Mutations in a nanobody designed against ribosomal protein uL29

The target is large ribosomal subunit protein uL29 from Salinispora tropica.

Target sequence: MAAGVKAAELRELSEEELVTKLREAKAELFNLRVQAATGQLDNNRRLQVIRREIARIYTIMRERELGLSAAPTEVTAG

Starting nanobody, numbered sequentially rather than by an antibody scheme: QVQLVESGGGLVQAGGSLRLSCAASGYTSSIEEYGWYRQAPGKERELVAGIDLRINLTYYADSVKGRFTISRDNAKNTVYLQMNSLKPEDTAVYYCAALDPDDFGKVYWGQGTQVTVSS

Modelled complex:
Amino acid sequence: MAAGVKAAELRELSEEELVTKLREAKAELFNLRVQAATGQLDNNRRLQVIRREIARIYTIMRERELGLSAAPTEVTAG
Amino acid sequence: QVQLVESGGGLVQAGGSLRLSCAASGYTSSIEEYGWYRQAPGKERELVAGIDLRINLTYYADSVKGRFTISRDNAKNTVYLQMNSLKPEDTAVYYCAALDPDDFGKVYWGQGTQVTVSS
Repeated sequence: MAAGVKAAELRELSEEELVTKLREAKAELFNLRVQAATGQLDNNRRLQVIRREIARIYTIMRERELGLSAAPTEVTAG
Repeated sequence: QVQLVESGGGLVQAGGSLRLSCAASGYTSSIEEYGWYRQAPGKERELVAGIDLRINLTYYADSVKGRFTISRDNAKNTVYLQMNSLKPEDTAVYYCAALDPDDFGKVYWGQGTQVTVSS
């Protein structure tokens, strides 16, 4: 399998889509951690990939929260 | 060391509800992620739900989305799994898990609580 989802692809997602992606990634990471803890995971490459994806999602969500990047909701209703 | 004790399992009819509890004790102040796993006879242990306390995020396996809710009571240091609309395929031993923040390969487990859903 190729590396995880690239930052450019993640930046195309709405906030709701990013949260969904984060939930999926966290679920996968939890499973991989359990497999690693029980000796069932021989190759932790996927662990590293998913950890990087999670970090990228956090970064994008934080940037949008701070107004540092283009976000779907730029205007506050009065 | 972290100790986890599950409770709330039992026998329930299909369509019913149960709430599982996981009481955490010991050196828990650094634990920021908890979850529930289940294992049916002859199957591998699978994730049911998780909660990341740092960012207040919950996540679920596809098979339980919309039916199960994970939550935390910080005052009691207890994690809950509310299980609604139970199905016979939910029958399993349910385990509480805590993720060690300093040792990625280490997971603390409870002893498990049996949930049996009859049709």

Nothing here is measured: the structures are computed, and every effect on binding reflects how a structure prediction model judges the interface.

The first mutant combines Y59R in CDR2 with L99E in CDR3. In the starting design, our initial template, Y59 lies against the target's R23, K26, A27 and F30, while L99 touches the target's F30 and R33. The pair is predicted to be damaging, and the template stays. The mutant cannot be placed reliably on the target, so there are no new contacts to read. Both mutations put a charge beside the target's F30, which probably prefers nonpolar neighbors.

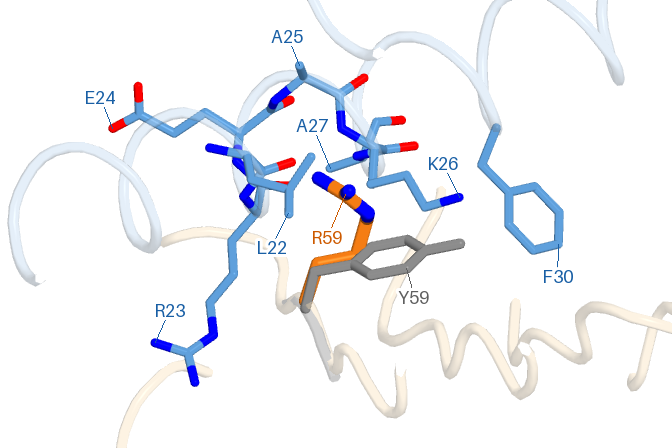
Y59R laid onto the template's pose near target R23, K26, A27 and F30, with the old side chain gray, the new one orange and target residues blue. Each close-up shows one of several predicted models, with close polar atoms joined by dashes; the text goes by what most predictions agree on, which may be fewer bonds.

The next mutant carries L57E and Y59E. The binder's L57 rests on the target's L22 and R23, next to the stretch of helix covered by Y59. Computed binding goes down, and no dependable pose emerges. Glutamates might seem natural partners for the target's R23 and K26, but those side chains have long aliphatic stems, and covering them may matter more here than matching their charges.

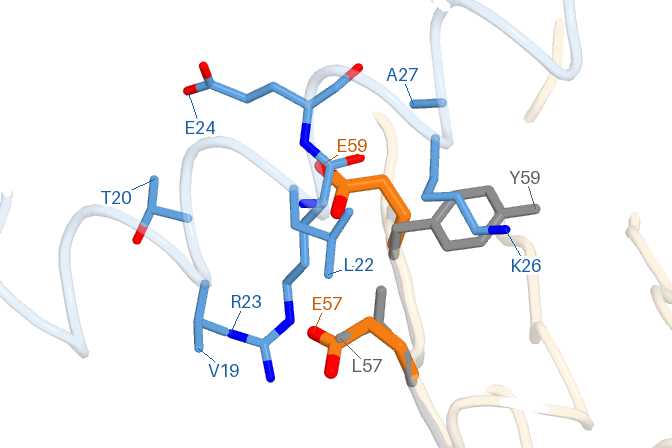
L57E and Y59E laid onto the template's pose, near target L22, R23, K26 and A27.

Y59R is now made alone, replacing the ring that spans the target's R23, K26, A27 and F30. This mutant is predicted to bind more weakly, again with an uncertain placement. The arginine is therefore enough to do harm without L99E. It probably gives up a broad packing surface while bringing positive charge close to the target's R23 and K26.

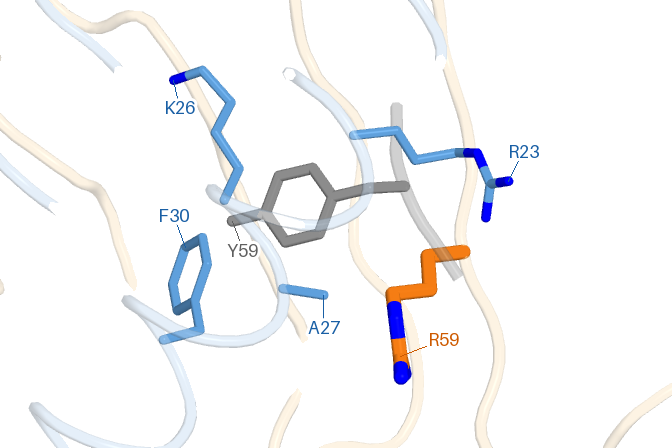
Y59R with target R23, K26, A27 and F30.

D52W, L57Y and L99V come together. The binder's D52 lies against the target's K26, forms a salt bridge with it and hydrogen bonds to the target's Y58. L57 covers target L22 and R23, and L99 covers target F30 and R33. The combination is disfavored by the calculation. With no trustworthy pose, we cannot tell whether the cause is the lost charge, crowding in CDR2 or the shorter reach of valine.

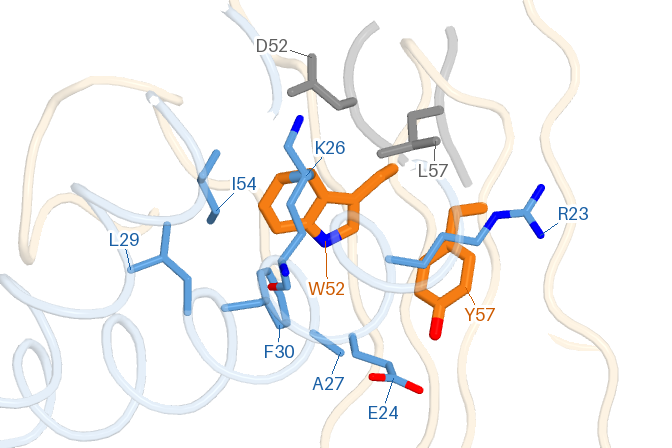
D52W and L57Y near target R23, K26, F30 and I54.

L99Q changes only the leucine that touches the target's F30 and R33. It is predicted to be damaging, and the binding geometry is unresolved. Glutamine is close to leucine in size, so the likely problem is a polar amide where the target offers an aromatic ring and the stem of an arginine.

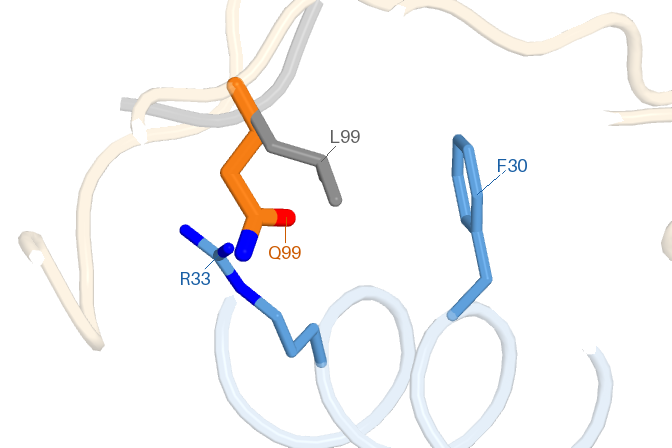
L99Q laid onto the template's pose beside target F30 and R33.

Further along CDR3 comes F104D. The phenylalanine packs against the target's R33, L47 and R51, and its backbone hydrogen bonds to that same R33. Computed binding goes up sharply, and this mutant becomes the template. D104 keeps the backbone bond and the contact with target R33 and L47, and adds salt bridges to both arginines. Elsewhere, the binder's D52 loses its hydrogen bond to target Y58. Charge pairing with this basic patch is the likely source of the gain in this background.

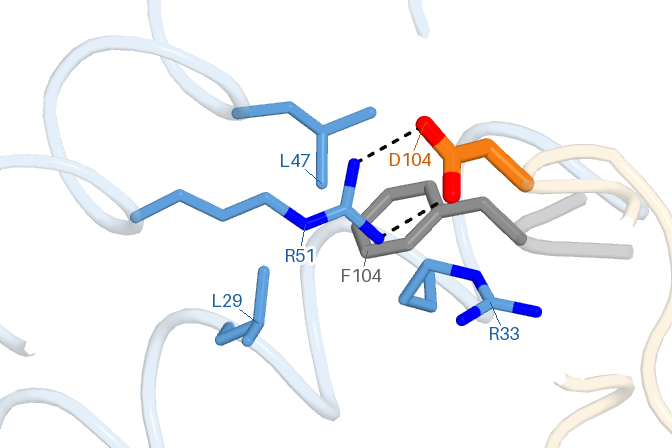
F104D among target L29, R33, L47 and R51.

E33D and D52E exchange the lengths of two acidic binder side chains, in CDR1 and CDR2. Both form salt bridges with the target's K26 in the template, and D52 also packs against it. The exchange is predicted to be advantageous, and both mutations are carried forward. D33 retains its salt bridge. E52 still touches the lysine but trades its salt bridge for a hydrogen bond to target Y58, and the binder's R54 now settles against that tyrosine too. Better engagement of the tyrosine may explain the gain, though neither mutation is tested alone.

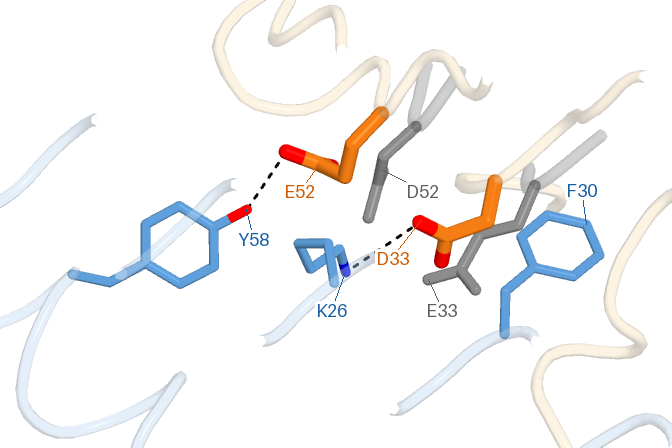
D52E and E33D with target K26, F30 and Y58.

L57N replaces the leucine lying on the target's L22 and R23. The mutant is predicted to bind much more weakly. N57 still touches target L22 and makes a hydrogen bond to R23, and the binder's I55 also reaches L22. The contacts look respectable, but an exposed hydrogen bond competes with water and probably cannot repay the loss of leucine's nonpolar surface.

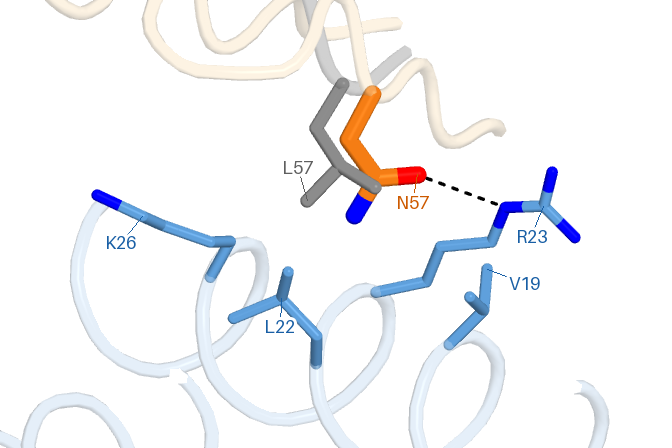
L57N beside target V19, L22, R23 and K26.

The next mutant carries Y34V, D100N and K106R. The binder's Y34 only grazes target F30, while D100 and K106 hydrogen bond through their backbones to target R33. Computed binding goes down. V34 grazes the same ring, and both backbone bonds survive. The binder's D33 and Y59 gain contact with target F30, while I55 leaves target Y58. These changes do not clearly explain the result, although removing an acid near the target's R33 could contribute.

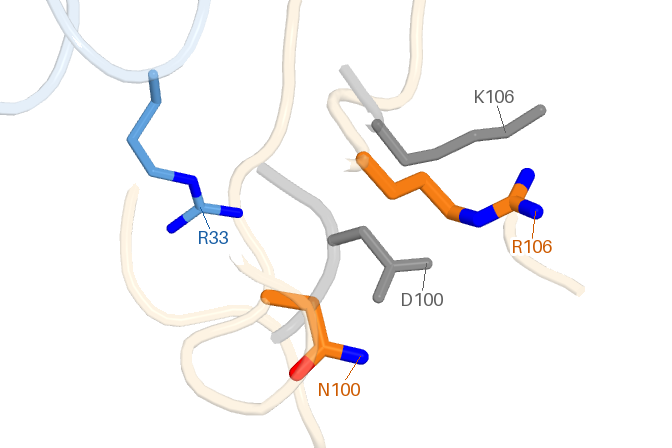
K106R and D100N around target R33.

G35L, A97V and V107E are made together. The binder's G35 has marginal contact with target F30, A97 packs against that ring, and V107 sits on target R33, V34 and A37. The set is strongly disfavored by the calculation. The nanobody shifts, leaving L35 and E107 just brushing target R33 and V97 without a consistent partner. Framework Y37 loses its packing with target F30 and V34 and its hydrogen bond to N31. New contacts form, from binder E32, E44 and L47 to target Y58, T38 and R33 respectively. Added bulk and a charge in a nonpolar spot plausibly push the target helix out of its seat.

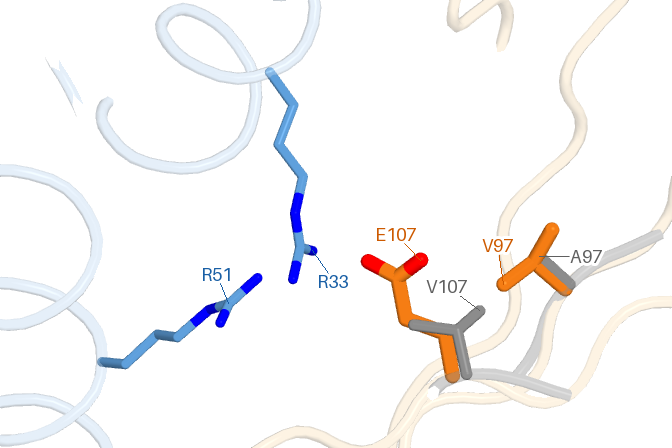
V107E and A97V with target R33 and R51, the old binder laid onto the new pose.

G35R alters just the glycine at the edge of the target's F30. It is predicted to be very damaging, and no reliable pose is found. Together with the mutant containing G35L, this suggests that the position needs to stay small. A residue that makes almost no contact may still matter because it leaves room for the target.

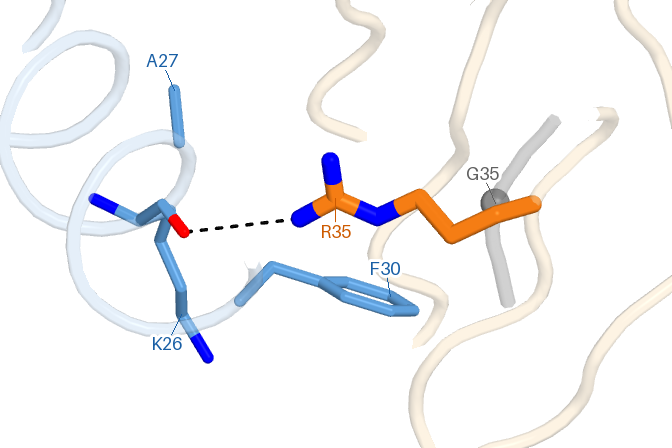
G35R near target K26, A27 and F30.

Y34F is paired with L57W. The binder's Y34 skims target F30, and L57 covers target L22 and R23. Computed binding falls steeply. F34 behaves much like the tyrosine, whereas W57 touches target V19, L22 and M61 and no longer R23. The binder's L47 gains contact with target N31, and its R54 comes off target Y58. The indole may be too large for CDR2 to sit as before, though a cost from Y34F cannot be excluded.

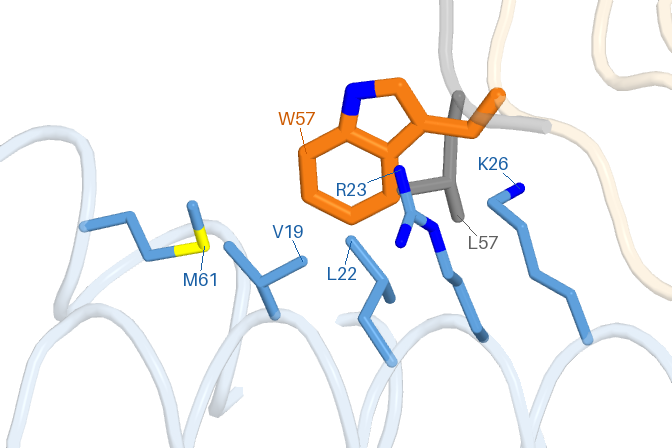
L57W with target V19, L22, R23, K26 and M61.

L99W and D103W both fall in CDR3, where L99 packs against target F30 and R33 and the backbone of D103 hydrogen bonds to that arginine. The mutant is predicted to bind far more weakly. W99 keeps the leucine's partners, but W103 has no persistent contact. Binder Y37 loses its hydrogen bond to target N31, Y59 leaves target A27, and I55 moves from target Y58 to M61, while D33 gains packing with target K26 and F30. Such scattered changes suggest that the large rings disturb the fit well beyond their own sites.

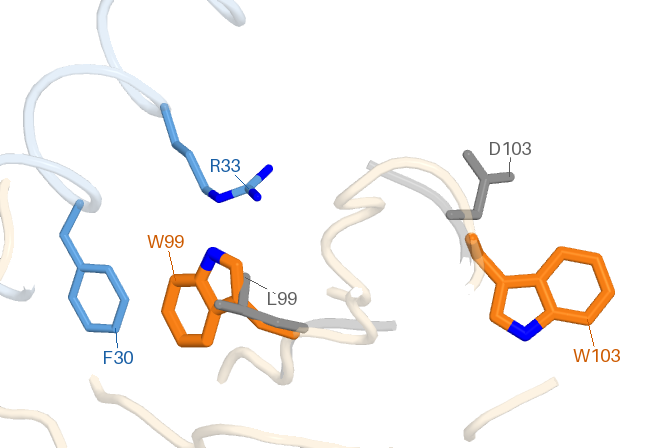
L99W and D103W with target F30 and R33, the old binder laid onto the new pose.

The next mutant combines E52W, P101E and D104F. In the template, E52 touches target K26 and hydrogen bonds to target Y58, and P101 has no regular partner. D104 packs against target R33 and L47 and forms salt bridges with R33 and R51. The combination is favored by the calculation and becomes the template.

W52 spreads across the target's L22, K26, I54 and Y58, joining two helical segments. E101 makes no lasting contact, and F104 keeps the backbone bond to target R33 while packing against R33 and R51. The binder's E32 picks up a salt bridge to target R33, and D33 and Y59 gain contact with target F30. The tryptophan's broad packing is an attractive explanation, with E32 perhaps making up for the lost aspartate, but no mutation is isolated here. W52 also appeared in the disfavored mutant with L57Y and L99V, so the surrounding sequence seems to matter.

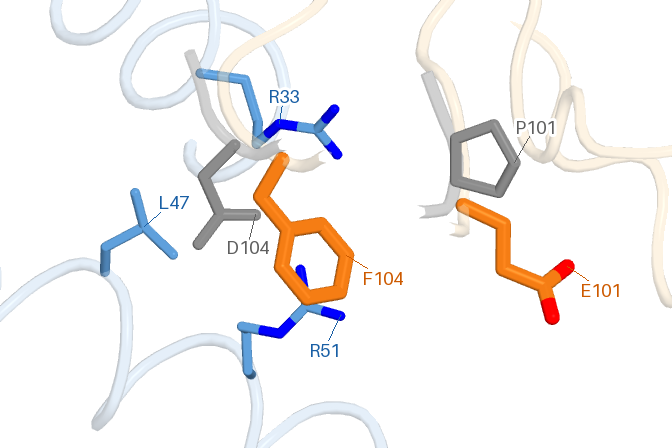
D104F and P101E with target R33, L47 and R51.

F104L replaces the restored ring, which lies against the target's R33 and R51. It is predicted to be tolerated, with essentially unchanged computed binding, and the template keeps F104. Leucine touches the same arginines and preserves the backbone hydrogen bond, so aromaticity appears unnecessary here.

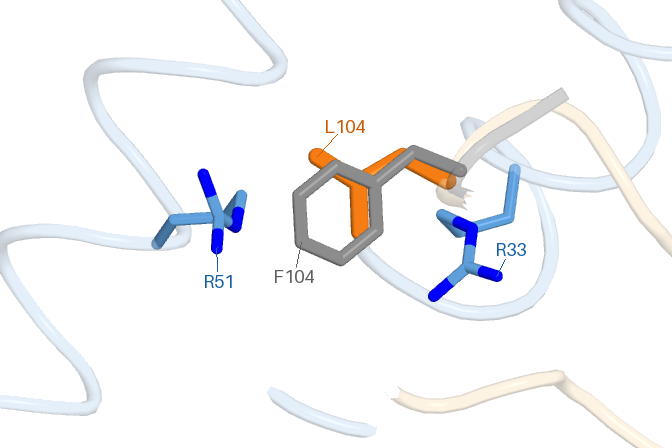
F104L beside target R33 and R51.

Y59L changes the tyrosine that covers target R23, K26, A27 and F30. Computed binding drops a long way, and the nanobody has no well-defined placement. Leucine adds no charge, unlike the earlier arginine and glutamate, so hydrophobicity alone seems insufficient. The site probably needs the reach and flat face of the tyrosine.

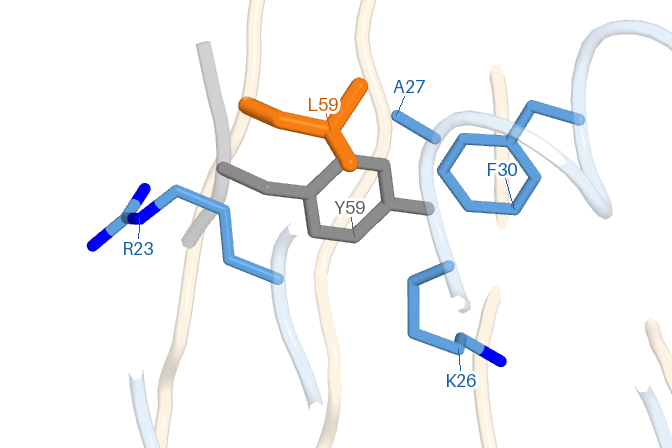
Y59L with target R23, K26, A27 and F30.

D33Q, R54K and G105R alter all three CDRs. The binder's D33 forms a salt bridge with target K26 and touches F30, its R54 rests on target Y58, and G105 lightly contacts target A37. Together they are predicted to be highly damaging. Q33 only brushes target F30 and R33, K54 has no stable partner, and R105 gains nothing over glycine. Binder W52 loses target L22 and Y58 while picking up A27, and the salt bridge from binder E32 to target R33 disappears. Removing an acid and adding a base probably suits this basic surface poorly, although the blame cannot be apportioned.

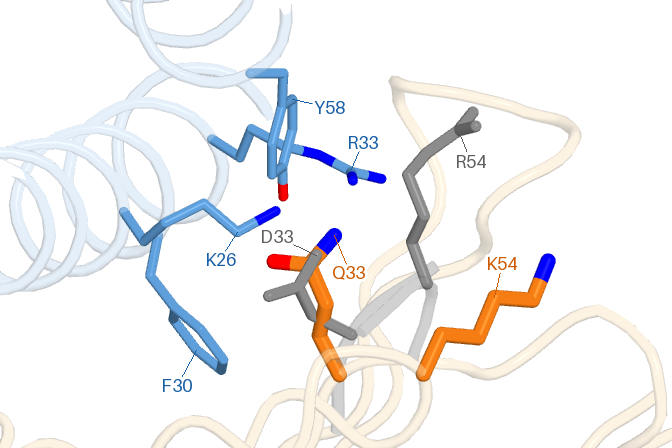
D33Q and R54K with target K26, F30, R33 and Y58.

Another mutant carries R54H, Y59F and L99Y. The binder's R54 touches target Y58, Y59 lies along target R23, K26, A27 and F30, and L99 meets target F30 and R33. The calculation strongly disfavors it. All the new side chains keep those partners, and H54 adds a hydrogen bond to target Y58. Binder D33 gains a salt bridge to target R33, and Y37 switches its hydrogen bond from target N31 to the backbone of F30. Meanwhile, binder A97 loses target F30, and D100 loses its backbone bond to target R33. Crowding by Y99 would fit the earlier result with W99, but neither ring is tested alone.

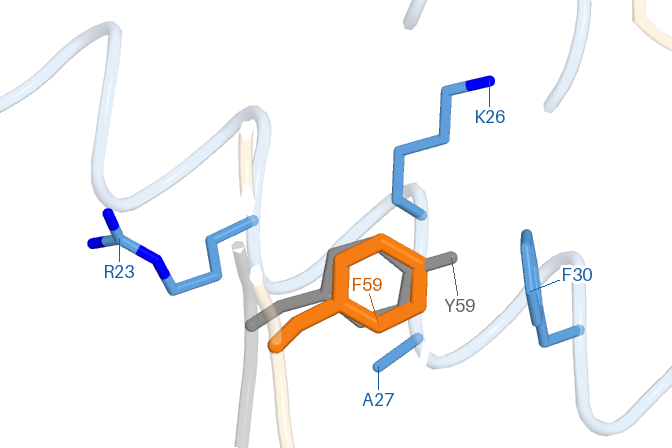
Y59F with target R23, K26, A27 and F30.

The best design overall is the template produced by E52W, P101E and D104F. It differs from the start by E33D, D52W and P101E, since position 104 has returned to phenylalanine. It is predicted to bind much more tightly than the starting nanobody, and its interface is modelled with confidence.

Final sequence: QVQLVESGGGLVQAGGSLRLSCAASGYTSSIEDYGWYRQAPGKERELVAGIWLRINLTYYADSVKGRFTISRDNAKNTVYLQMNSLKPEDTAVYYCAALDEDDFGKVYWGQGTQVTVSS

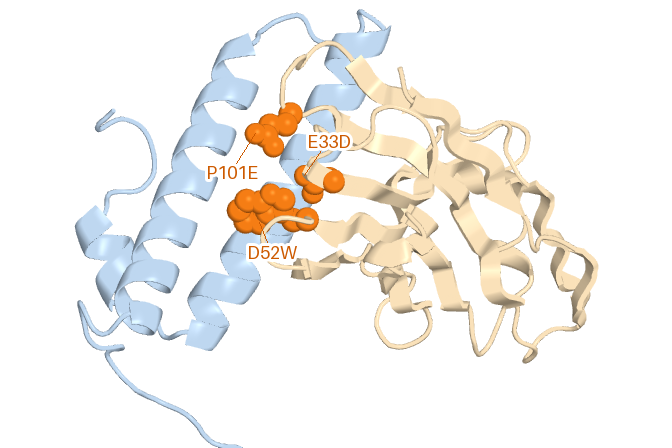
The whole final complex, with the target pale blue, the binder pale orange and the side chains changed by E33D, D52W and P101E as orange spheres.

The predictions favor a close, largely nonpolar fit around the target's F30 and the helix that carries it. On the binder, that means tyrosine at 59, leucines at 57 and 99, and room left by G35 and probably A97. Framework Y37, L47 and W109 complete this surface with V107, and Y37 also hydrogen bonds to target N31. Toward the target's Y58, the favored arrangement has a broad tryptophan at binder position 52, supported by R54 and I55.

Around that core, the calculation prefers acids placed where they can reach the target's basic residues, as binder D33 does with K26 and binder E32 with R33. CDR3 holds that arginine through the backbones of residues 100, 103, 104 and 106, so loop shape probably matters as much as side chain identity. Position 104 is permissive, taking aspartate for salt bridges or phenylalanine or leucine for packing. The predictions argue against charged or polar replacements at 57, 59 and 99, leucine at 59, and bulk at 35. On the weaker evidence of combined mutations, they also discourage large rings at 57, 99 and 103, an acid at 107, and a more positive binder surface facing this already basic site.